# Nanobody mutations on a Rossmann-fold oxidoreductase

The target is an oxidoreductase-family protein with an NAD-binding Rossmann fold, from Flavobacteriaceae.

Target sequence: MINFDKMNCKMGQKIRWGIIGLGNIAHNFVKDLAMVNDAEIIAVASRNIEKANQFASQYHVKQAFGSYESLLQCEEVDVVYIATPHTFHVSVALMAMNYKKNVLCEKPLGVNKDEVERMIACARENKVFLMEALWSRFNPAI

Starting nanobody sequence: DVQLQESGGGLVQAGGSLRLSCAASGSDVIIAELGWWRQAPGKEREFVARISLIGNRDLADSVKGRFTISIDSAENTLALQMNRLKPEDTAVYYCFASGAEDYWGQGTQVTVSS

Backbone model:
Amino acid sequence: MINFDKMNCKMGQKIRWGIIGLGNIAHNFVKDLAMVNDAEIIAVASRNIEKANQFASQYHVKQAFGSYESLLQCEEVDVVYIATPHTFHVSVALMAMNYKKNVLCEKPLGVNKDEVERMIACARENKVFLMEALWSRFNPAI
Amino acid sequence: DVQLQESGGGLVQAGGSLRLSCAASGSDVIIAELGWWRQAPGKEREFVARISLIGNRDLADSVKGRFTISIDSAENTLALQMNRLKPEDTAVYYCFASGAEDYWGQGTQVTVSS
Repeated sequence: MINFDKMNCKMGQKIRWGIIGLGNIAHNFVKDLAMVNDAEIIAVASRNIEKANQFASQYHVKQAFGSYESLLQCEEVDVVYIATPHTFHVSVALMAMNYKKNVLCEKPLGVNKDEVERMIACARENKVFLMEALWSRFNPAI
Repeated sequence: DVQLQESGGGLVQAGGSLRLSCAASGSDVIIAELGWWRQAPGKEREFVARISLIGNRDLADSVKGRFTISIDSAENTLALQMNRLKPEDTAVYYCFASGAEDYWGQGTQVTVSS
């Protein structure tokens, strides 16, 4: 039986998250994700390894990486949250999807229609989903 | 592959309530979004409500304050509680799940009489 409470059709497994880009919005994401049943943050990445280590220590994340690609090479990671500076959203998302990762990317997804269409096509080709995060994503339960 | 099955539709008087449920079966996939859409006769399918993998809920303006989307842990189903129903809520209601691919249920008829 698929468990809708987990939004993961894999029986008995958590959705395993990687976080790419460890600025202020990533801290809020960690707090929000703690409210989600059966979600686990297993990896974080920054181009600054010391920042990644500090973030991982603060939130008890098992793995910290000094490059985005090193995180994307982790087979255990199911979905990545991309919160890099916005000029990197397209390139990091395309790389993530080419590693077969599902992507939740902070807005803006891209700066024009051609970029967004390229990202959607990449998601379809790699059989993954691409979702844009909205900064006003807090909806109170009931 | 994911299969979705709705239940709980029916005939109800205006002002009444119904609770729709959606059960899923099939292969392991990661779902980004679950939701409800509806289609009235002669109209295009329209969005009703959704819940994302990060717990965000969104409802169409026409149903805000009347409908509630939730996951029923005891029944392991996606639910739509519909209160203060109006004749314009009459439609076939579809369960929807979106990941790398989109999955639709067969639909359940809701009819609201005046």

Every structure and every effect on binding described here is computed, not measured, and any of it could turn out to be wrong. Residues are numbered sequentially along each chain.

## Aspartate 28 to arginine

The first parent sequence is the starting nanobody itself. Its Asp28, in CDR1, lies against the target's Cys9 and Lys10, and its side chain hydrogen-bonds to the backbone of Lys10. The mutation swaps a short, negative side chain for a long, positive one.

This variant is predicted to be strongly destabilizing, so Asp28 stays. The model no longer settles on a reliable placement for the complex, which leaves no new contacts to read. A likely reason is charge: arginine would put a second positive group beside the target's Lys10, where aspartate offered a negative one.

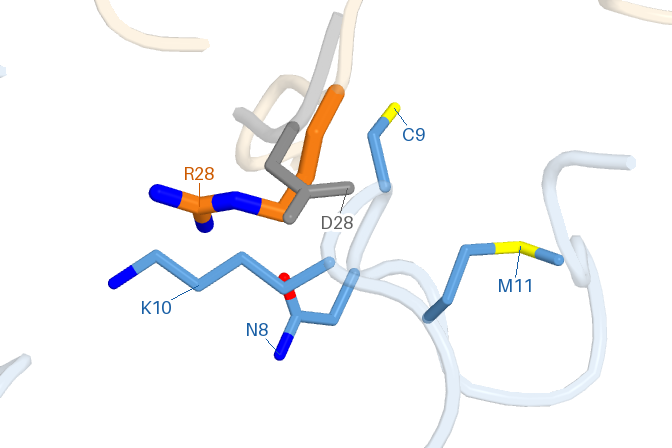
Aspartate 28 to arginine, with the old side chain in gray, the new one in orange and the target's Asn8, Cys9, Lys10 and Met11 in blue; the variant is laid onto the parent pose. Each close-up shows one of several predicted models, with close polar atoms joined by dashes; the text follows the consensus of the predictions, so the two can differ.

## Arginine 57 to lysine

Arg57 is in CDR2. Its backbone hydrogen-bonds to the target's Asn139, and the residue also rests against Asn139. Lysine keeps the positive charge but has a slimmer, simpler end group.

The mutation is predicted to be neutral, and it is not carried forward. Lys57 holds no lasting contact with the target, yet the prediction hardly moves. That suggests the contacts made by Arg57 contribute little here.

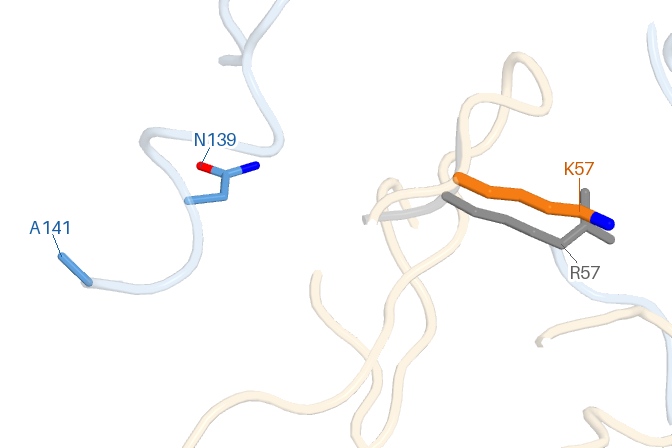
Arginine 57 to lysine, shown with the target's Asn139 and Ala141.

## Alanine 100 to leucine

Ala100, in CDR3, is a small residue tucked against the target's Lys127 and Val128. Leucine is also hydrophobic but considerably larger.

The modelled interface deteriorates badly, and the parent sequence keeps its alanine. No dependable pose emerges for the variant. Since both residues are nonpolar, size is the likelier problem: the space beside Lys127 and Val128 may simply be too tight for leucine.

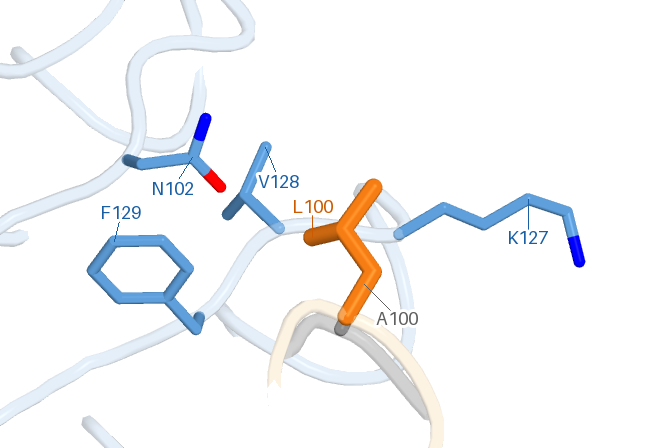
Alanine 100 to leucine, shown with the target's Asn102, Lys127, Val128 and Phe129; the variant is laid onto the parent pose.

## Leucine 34 to tyrosine

Leu34 is in CDR1, where it packs against the target's Phe4 and Met7. Tyrosine is larger and aromatic, and it adds a polar hydroxyl group.

This variant comes out ahead in the prediction, so Tyr34 joins the parent sequence. The contacts do not explain why. The nanobody shifts on the target, Tyr34 makes only a glancing contact with Cys9, and the binder's Ile30 loses its packing on Val79. The gain belongs to this single mutation, but its cause remains open.

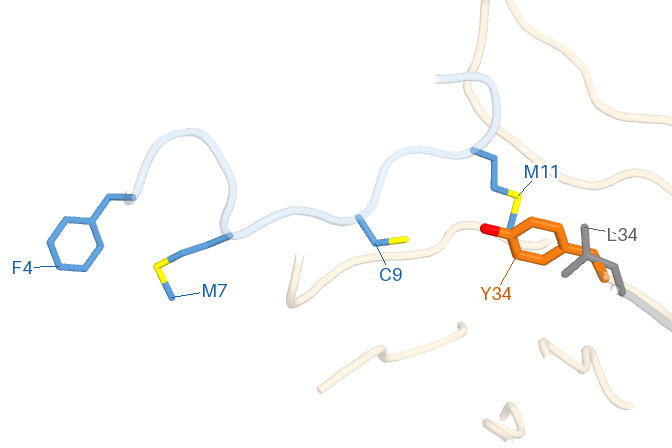
Leucine 34 to tyrosine, shown with the target's Phe4, Met7, Cys9 and Met11.

## Glycine 55 to glutamine, with aspartate 58 to glutamate

Both positions are in CDR2. Gly55 lightly meets the target's Val36, while Asp58 has no lasting contact. Glutamine gives position 55 a long, uncharged polar side chain; glutamate lengthens position 58 and keeps its negative charge.

Together the mutations are predicted to be harmless but no improvement, and neither is kept. Gln55 now packs on Val36, and Glu58 forms a salt bridge with the target's Arg137. These extra contacts bring no predicted gain, perhaps because they form near the solvent, where polar groups are already satisfied by water.

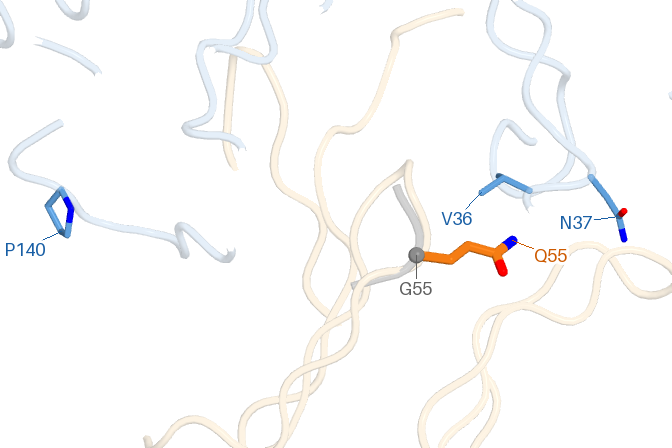
Glycine 55 to glutamine, shown with the target's Val36, Asn37 and Pro140.

## Isoleucine 30 to tyrosine

Ile30, in CDR1, packs against the target's Ile15, Asp78 and Phe129. Tyrosine could cover the same surface with an aromatic ring and bring a hydroxyl group near Asp78.

The mutation is predicted to be severely harmful, and Ile30 remains. On paper the new contacts look good: Tyr30 touches the same three residues and adds a hydrogen bond to Asp78. The pose shifts, however, and the binder's Asn76 picks up contacts with Lys10 and the backbone of Met11. One plausible reading is that the bulkier ring fits only by pushing the nanobody out of a better position.

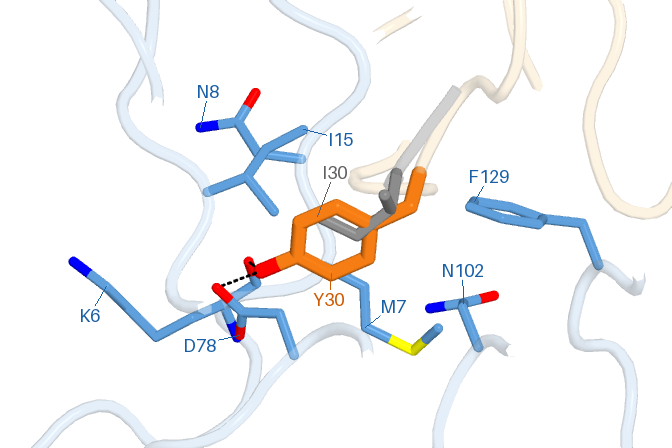
Isoleucine 30 to tyrosine, shown with the target's Lys6, Met7, Asn8, Ile15, Asp78, Asn102 and Phe129.

## Valine 29 to phenylalanine

Val29 sits next door in CDR1 and makes only slight contact with the target's Cys9. Phenylalanine offers a much larger hydrophobic surface.

This variant comes out behind in the prediction, and valine is retained. Phe29 finds no partner for its added surface, only brushing Lys10. The pose moves, and the binder's Ser52 gains contact with Trp135, which does not make up the difference. The penalty may reflect a large nonpolar ring left without a proper place to bury itself.

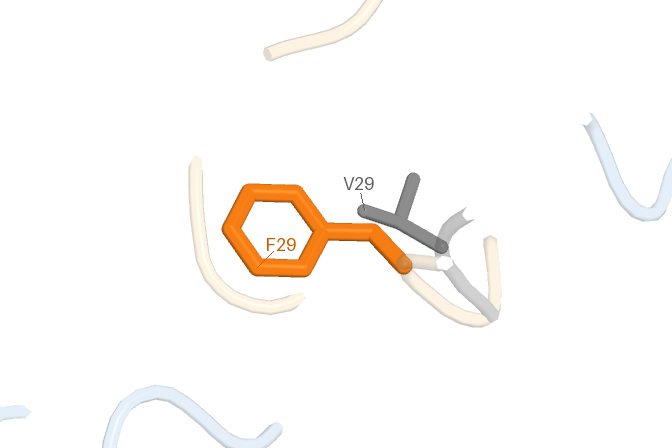
Valine 29 to phenylalanine, in a view where no target residue is close enough to be drawn.

## Arginine 57 to threonine

Position 57 returns with a more drastic change. In the current parent sequence, the side chain of Arg57 hydrogen-bonds to the backbone of the target's Pro140 and packs on Ile142. Threonine is short and uncharged.

The prediction is again essentially unchanged, and Arg57 stays. Thr57 gives up those contacts for a faint touch on Trp135, and the pose shifts. As with lysine, losing the arginine costs little, which fits a residue at the edge of the interface rather than at its core.

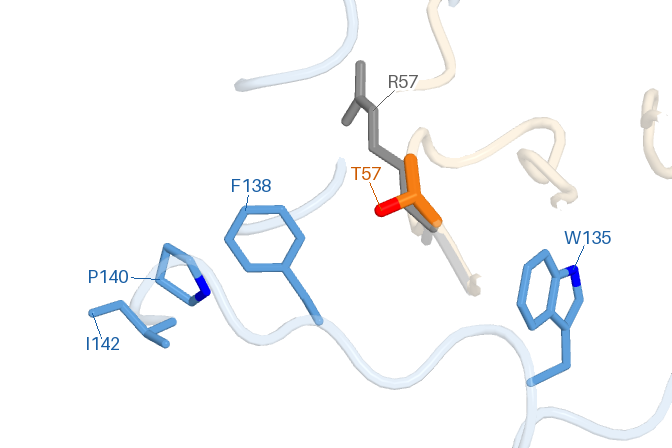
Arginine 57 to threonine, shown with the target's Trp135, Phe138, Pro140 and Ile142.

## Glycine 26 to glutamine, with leucine 59 to asparagine

Gly26, in CDR1, has slight contact with the target's Cys9. Leu59, in CDR2, has no steady contact at all. Both mutations introduce a polar amide side chain.

The pair is predicted to be neutral, and the parent sequence is unchanged. Gln26 packs on Asn8 and hydrogen-bonds to it, Asn59 still reaches nothing lasting, and the pose shifts so that the binder's Gln5 packs on Phe4. The new contacts bring no visible benefit, and with two changes made at once, a small gain and a small loss could be cancelling out.

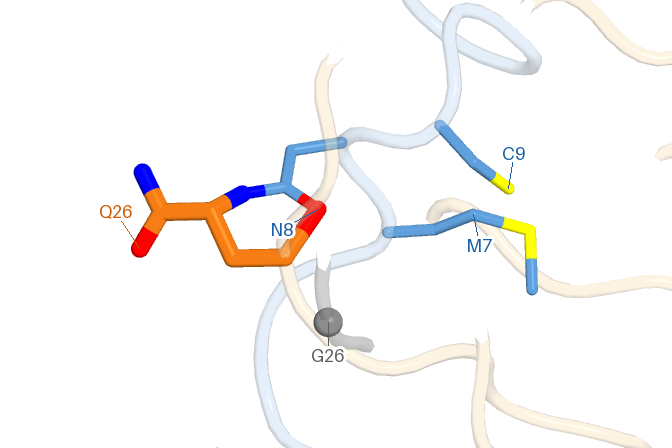
Glycine 26 to glutamine, shown with the target's Met7, Asn8 and Cys9.

## Aspartate 28 to arginine, with leucine 53 to isoleucine

Arginine at 28 is tried again, now in a parent sequence that carries Tyr34 and in which Asp28 only grazes the target's Gln13. Alongside it, Leu53 in CDR2, which packs on Ile15 and Trp17, becomes isoleucine, a hydrophobic residue of the same size but a different shape.

This time the result is predicted to be beneficial, and both mutations enter the parent sequence. The pose shifts, and Arg28 forms a salt bridge with Asp78, hydrogen bonds to Gln13 and to the backbone of Lys14, and contact with Asp5, despite having the like-charged Arg16 nearby. Ile53 packs on Trp17 and Phe129. The opposite charge of Asp78 plausibly makes arginine welcome in this pose, but the pair was not separated, so neither mutation can claim the gain.

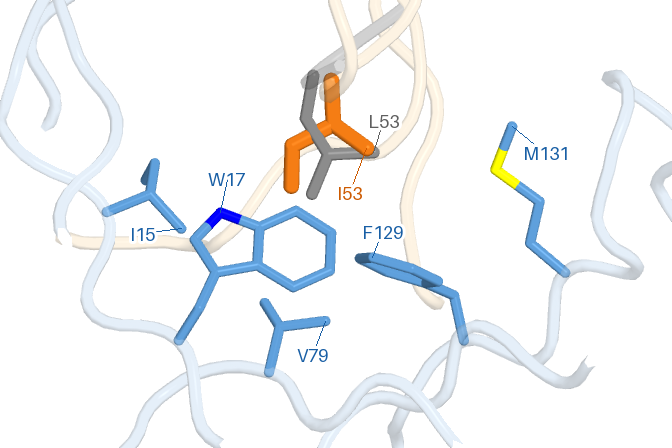
Leucine 53 to isoleucine, shown with the target's Ile15, Trp17, Val79, Phe129 and Met131.

## Alanine 32 to threonine, with serine 52 to leucine

Ala32, in CDR1, packs on the target's Phe129 and Arg137. Ser52, in CDR2, lightly meets Met131. One mutation adds a hydroxyl group, while the other replaces a small polar residue with a larger hydrophobic one.

Taken together, they leave the prediction about where it was, and neither is adopted. The nanobody takes up a different pose, with Thr32 on Ile15 and Leu52 just reaching Phe129. Because the whole arrangement changes, the contacts say little about either position alone.

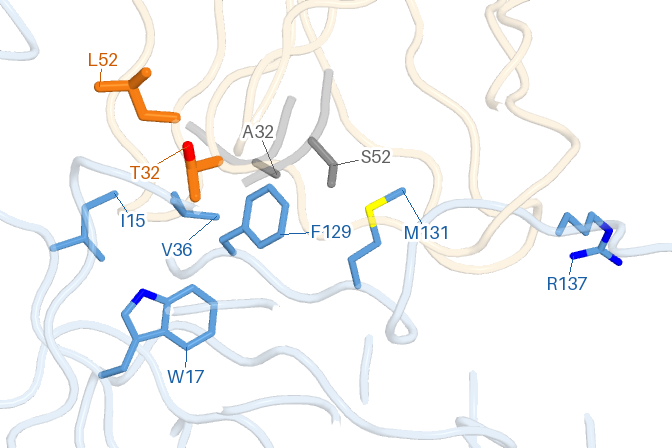
Alanine 32 to threonine and serine 52 to leucine, shown with the target's Ile15, Trp17, Val36, Phe129, Met131 and Arg137.

## Aspartate 58 to glutamate

Here the change at position 58 appears by itself. Asp58 has a weak contact with the target's Trp135, and glutamate is the same kind of acid with a longer reach.

The mutation is predicted to be harmless, with no gain to justify keeping it. Glu58 has no lasting contact with the target. Since the charge is preserved and little contact was there to lose, the flat result is unsurprising.

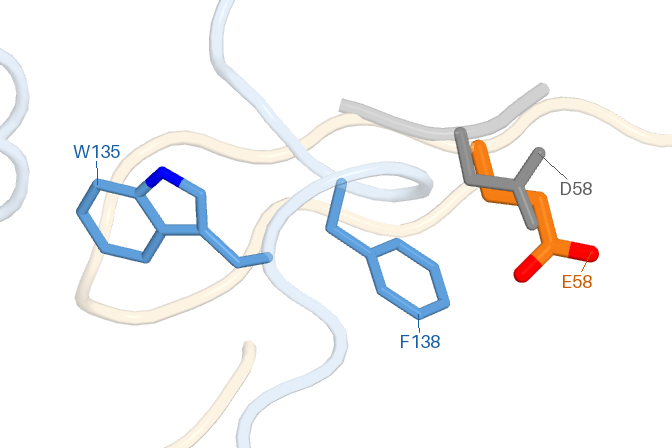
Aspartate 58 to glutamate, shown with the target's Trp135 and Phe138.

## Isoleucine 31 to aspartate

Ile31, in CDR1, barely reaches the target's Phe129. Aspartate replaces its greasy side chain with a smaller, negatively charged one.

The variant is predicted to destabilize the complex heavily, so isoleucine stays. The modelling finds no trustworthy pose. Ile31's contact with the target is too slight to account for such a large effect; the likelier issue is a charge placed in largely nonpolar surroundings.

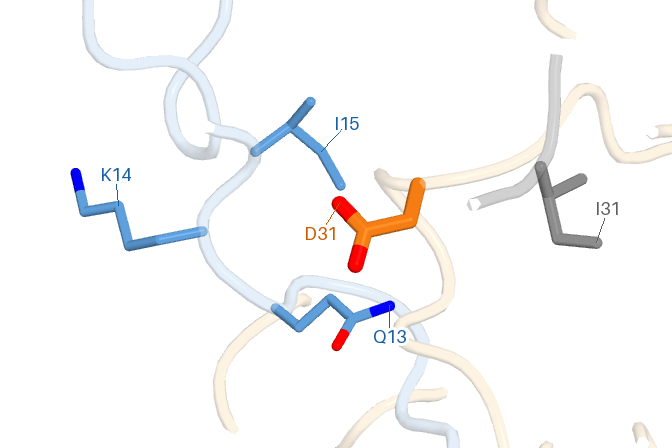
Isoleucine 31 to aspartate, shown with the target's Gln13, Lys14 and Ile15; the variant is laid onto the parent pose.

## Serine 27 to glycine, with isoleucine 31 to serine

Both positions are in CDR1. Ser27 lightly touches the target's Met7, Asn8 and Cys9, and Ile31 again meets Phe129 only slightly. Glycine removes a side chain, and serine swaps a hydrophobic group for a small polar one.

The modelled interface deteriorates sharply, and both original residues are kept. Gly27 loses its contacts, while Ser31 still just touches Phe129. As the pose shifts, the binder's Val2, Gly26 and Val29 lose contacts with Cys9 or Gln13, and new packing by Ile53, Ile54 and Arg57 does not compensate. Loss of the hydrophobic side chain at 31 may contribute, as the aspartate result hints, but the pair leaves the blame unassigned.

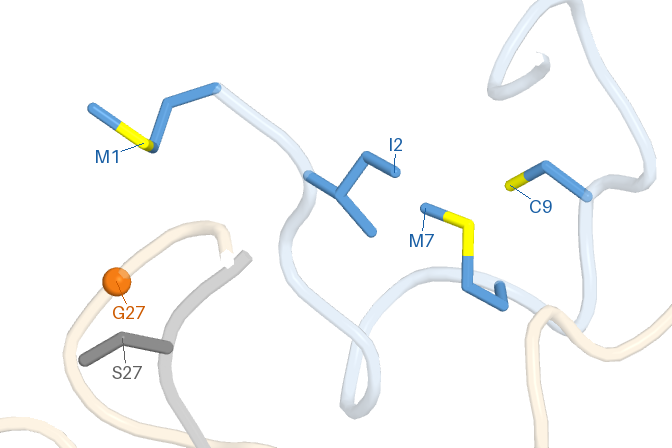
Serine 27 to glycine, shown with the target's Met1, Ile2, Met7 and Cys9.

## Isoleucine 53 to alanine

Ile53, in CDR2, packs against the target's Trp17 and Phe129. Alanine stays nonpolar but strips away most of the side chain.

This mutation is predicted to be profoundly deleterious, and Ile53 remains. No reliable pose survives it. Loss of hydrophobic bulk against two aromatic residues is the natural explanation.

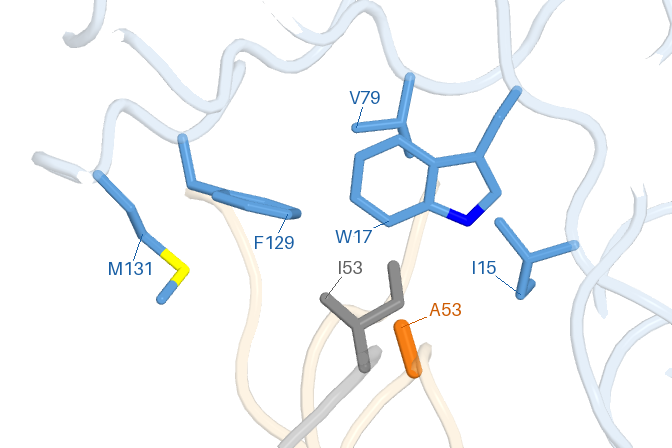
Isoleucine 53 to alanine, shown with the target's Ile15, Trp17, Val79, Phe129 and Met131.

## Glycine 55 to arginine

Gly55, in CDR2, slightly touches the target's Val36. Glutamine has already been tried here, paired with a change at 58; arginine is also long but carries a positive charge.

The mutation is predicted to be helpful, and Arg55 is carried forward. It packs on Val36 and forms a salt bridge with the target's Asp38. Ile53 also gains packing on Ile15, while the backbone of Val29 loses its hydrogen bond to Gln13. Charge pairing with Asp38 is the probable advantage, something the uncharged glutamine could not provide.

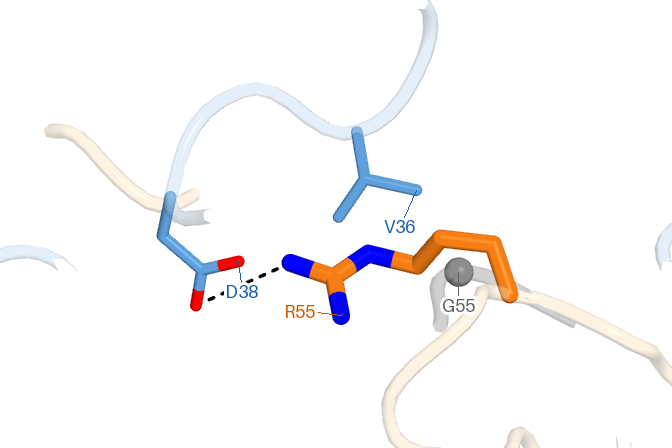
Glycine 55 to arginine, shown with the target's Val36 and Asp38.

## Isoleucine 30 to valine

Ile30 packs on the target's Ile15, Asp78 and Phe129. Valine has a similar shape with one carbon fewer.

The change is predicted to be neutral, and isoleucine is kept. Val30 touches the same three residues. A slightly smaller hydrophobic side chain seems to fill this spot adequately, in contrast to the much larger tyrosine.

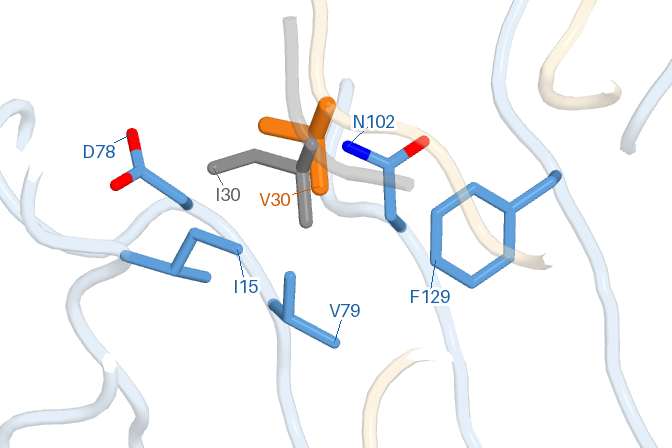
Isoleucine 30 to valine, shown with the target's Ile15, Asp78, Val79, Asn102 and Phe129.

## Alanine 100 to isoleucine

Ala100 still sits against the target's Lys127 and Val128. Isoleucine tests a second larger hydrophobic residue, this one branched close to the backbone.

The variant falls far behind in the prediction, and Ala100 stays. Ile100 touches the same two residues, but the binder's Ala24 loses its packing on Met11. As with leucine, extra bulk is the likely fault, perhaps by disturbing how the rest of the nanobody settles.

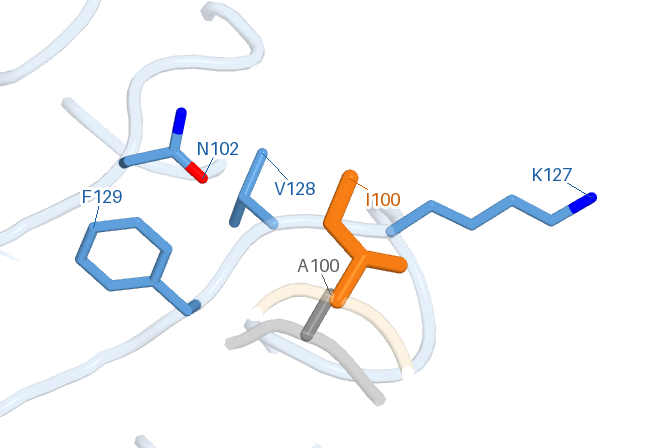
Alanine 100 to isoleucine, shown with the target's Asn102, Lys127, Val128 and Phe129.

## The final design and what this target wants

The best design overall carries Arg28, Tyr34, Ile53 and Arg55, and is predicted to be much better than the starting nanobody.

Final nanobody sequence: DVQLQESGGGLVQAGGSLRLSCAASGSRVIIAEYGWWRQAPGKEREFVARISIIRNRDLADSVKGRFTISIDSAENTLALQMNRLKPEDTAVYYCFASGAEDYWGQGTQVTVSS

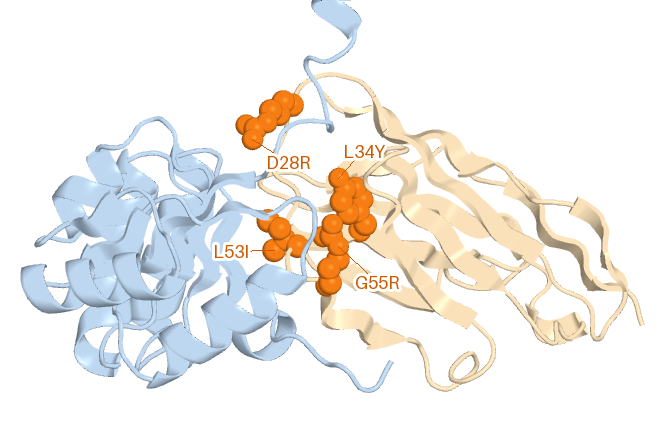
The whole final complex, with the target in pale blue, the nanobody in pale orange and the side chains that differ from the start as orange spheres.

The predictions favor a hydrophobic center flanked by well-placed positive charges. At position 53, isoleucine packs on the target's Ile15, Trp17 and Phe129, and cutting it back to alanine is heavily penalized. Position 30 favors a medium-sized aliphatic residue: isoleucine and valine are equivalent, while tyrosine is too much. Ile54, resting on Trp17, Phe29 and Leu104, appears to belong to the same core, though it was never varied.

Around that core, arginine at 55 suits Asp38, and arginine at 28 can pair with Asp78. The second lesson depends on context, since arginine at 28 does badly in the starting sequence and well only alongside Ile53, with Tyr34 already present. Tyrosine at 34 is favored for reasons the contacts do not reveal.

Position 100 calls for something small; alanine fits against Lys127 and Val128, and both larger replacements fare very poorly. Position 31 should probably stay hydrophobic, with the clearest warning coming from aspartate. A bulky aromatic at 29 is also best avoided.

Positions 57 and 58 tolerate the substitutions tried, even though both touch the target in the final model, so they are reasonable places to adjust other properties. Glu33, Arg50 and Asn56 all meet Trp135, but remain untested. The broader lesson is that added contacts alone do not predict a better design: what the predictions reward is a side chain whose size and charge suit its surroundings without disturbing the pose.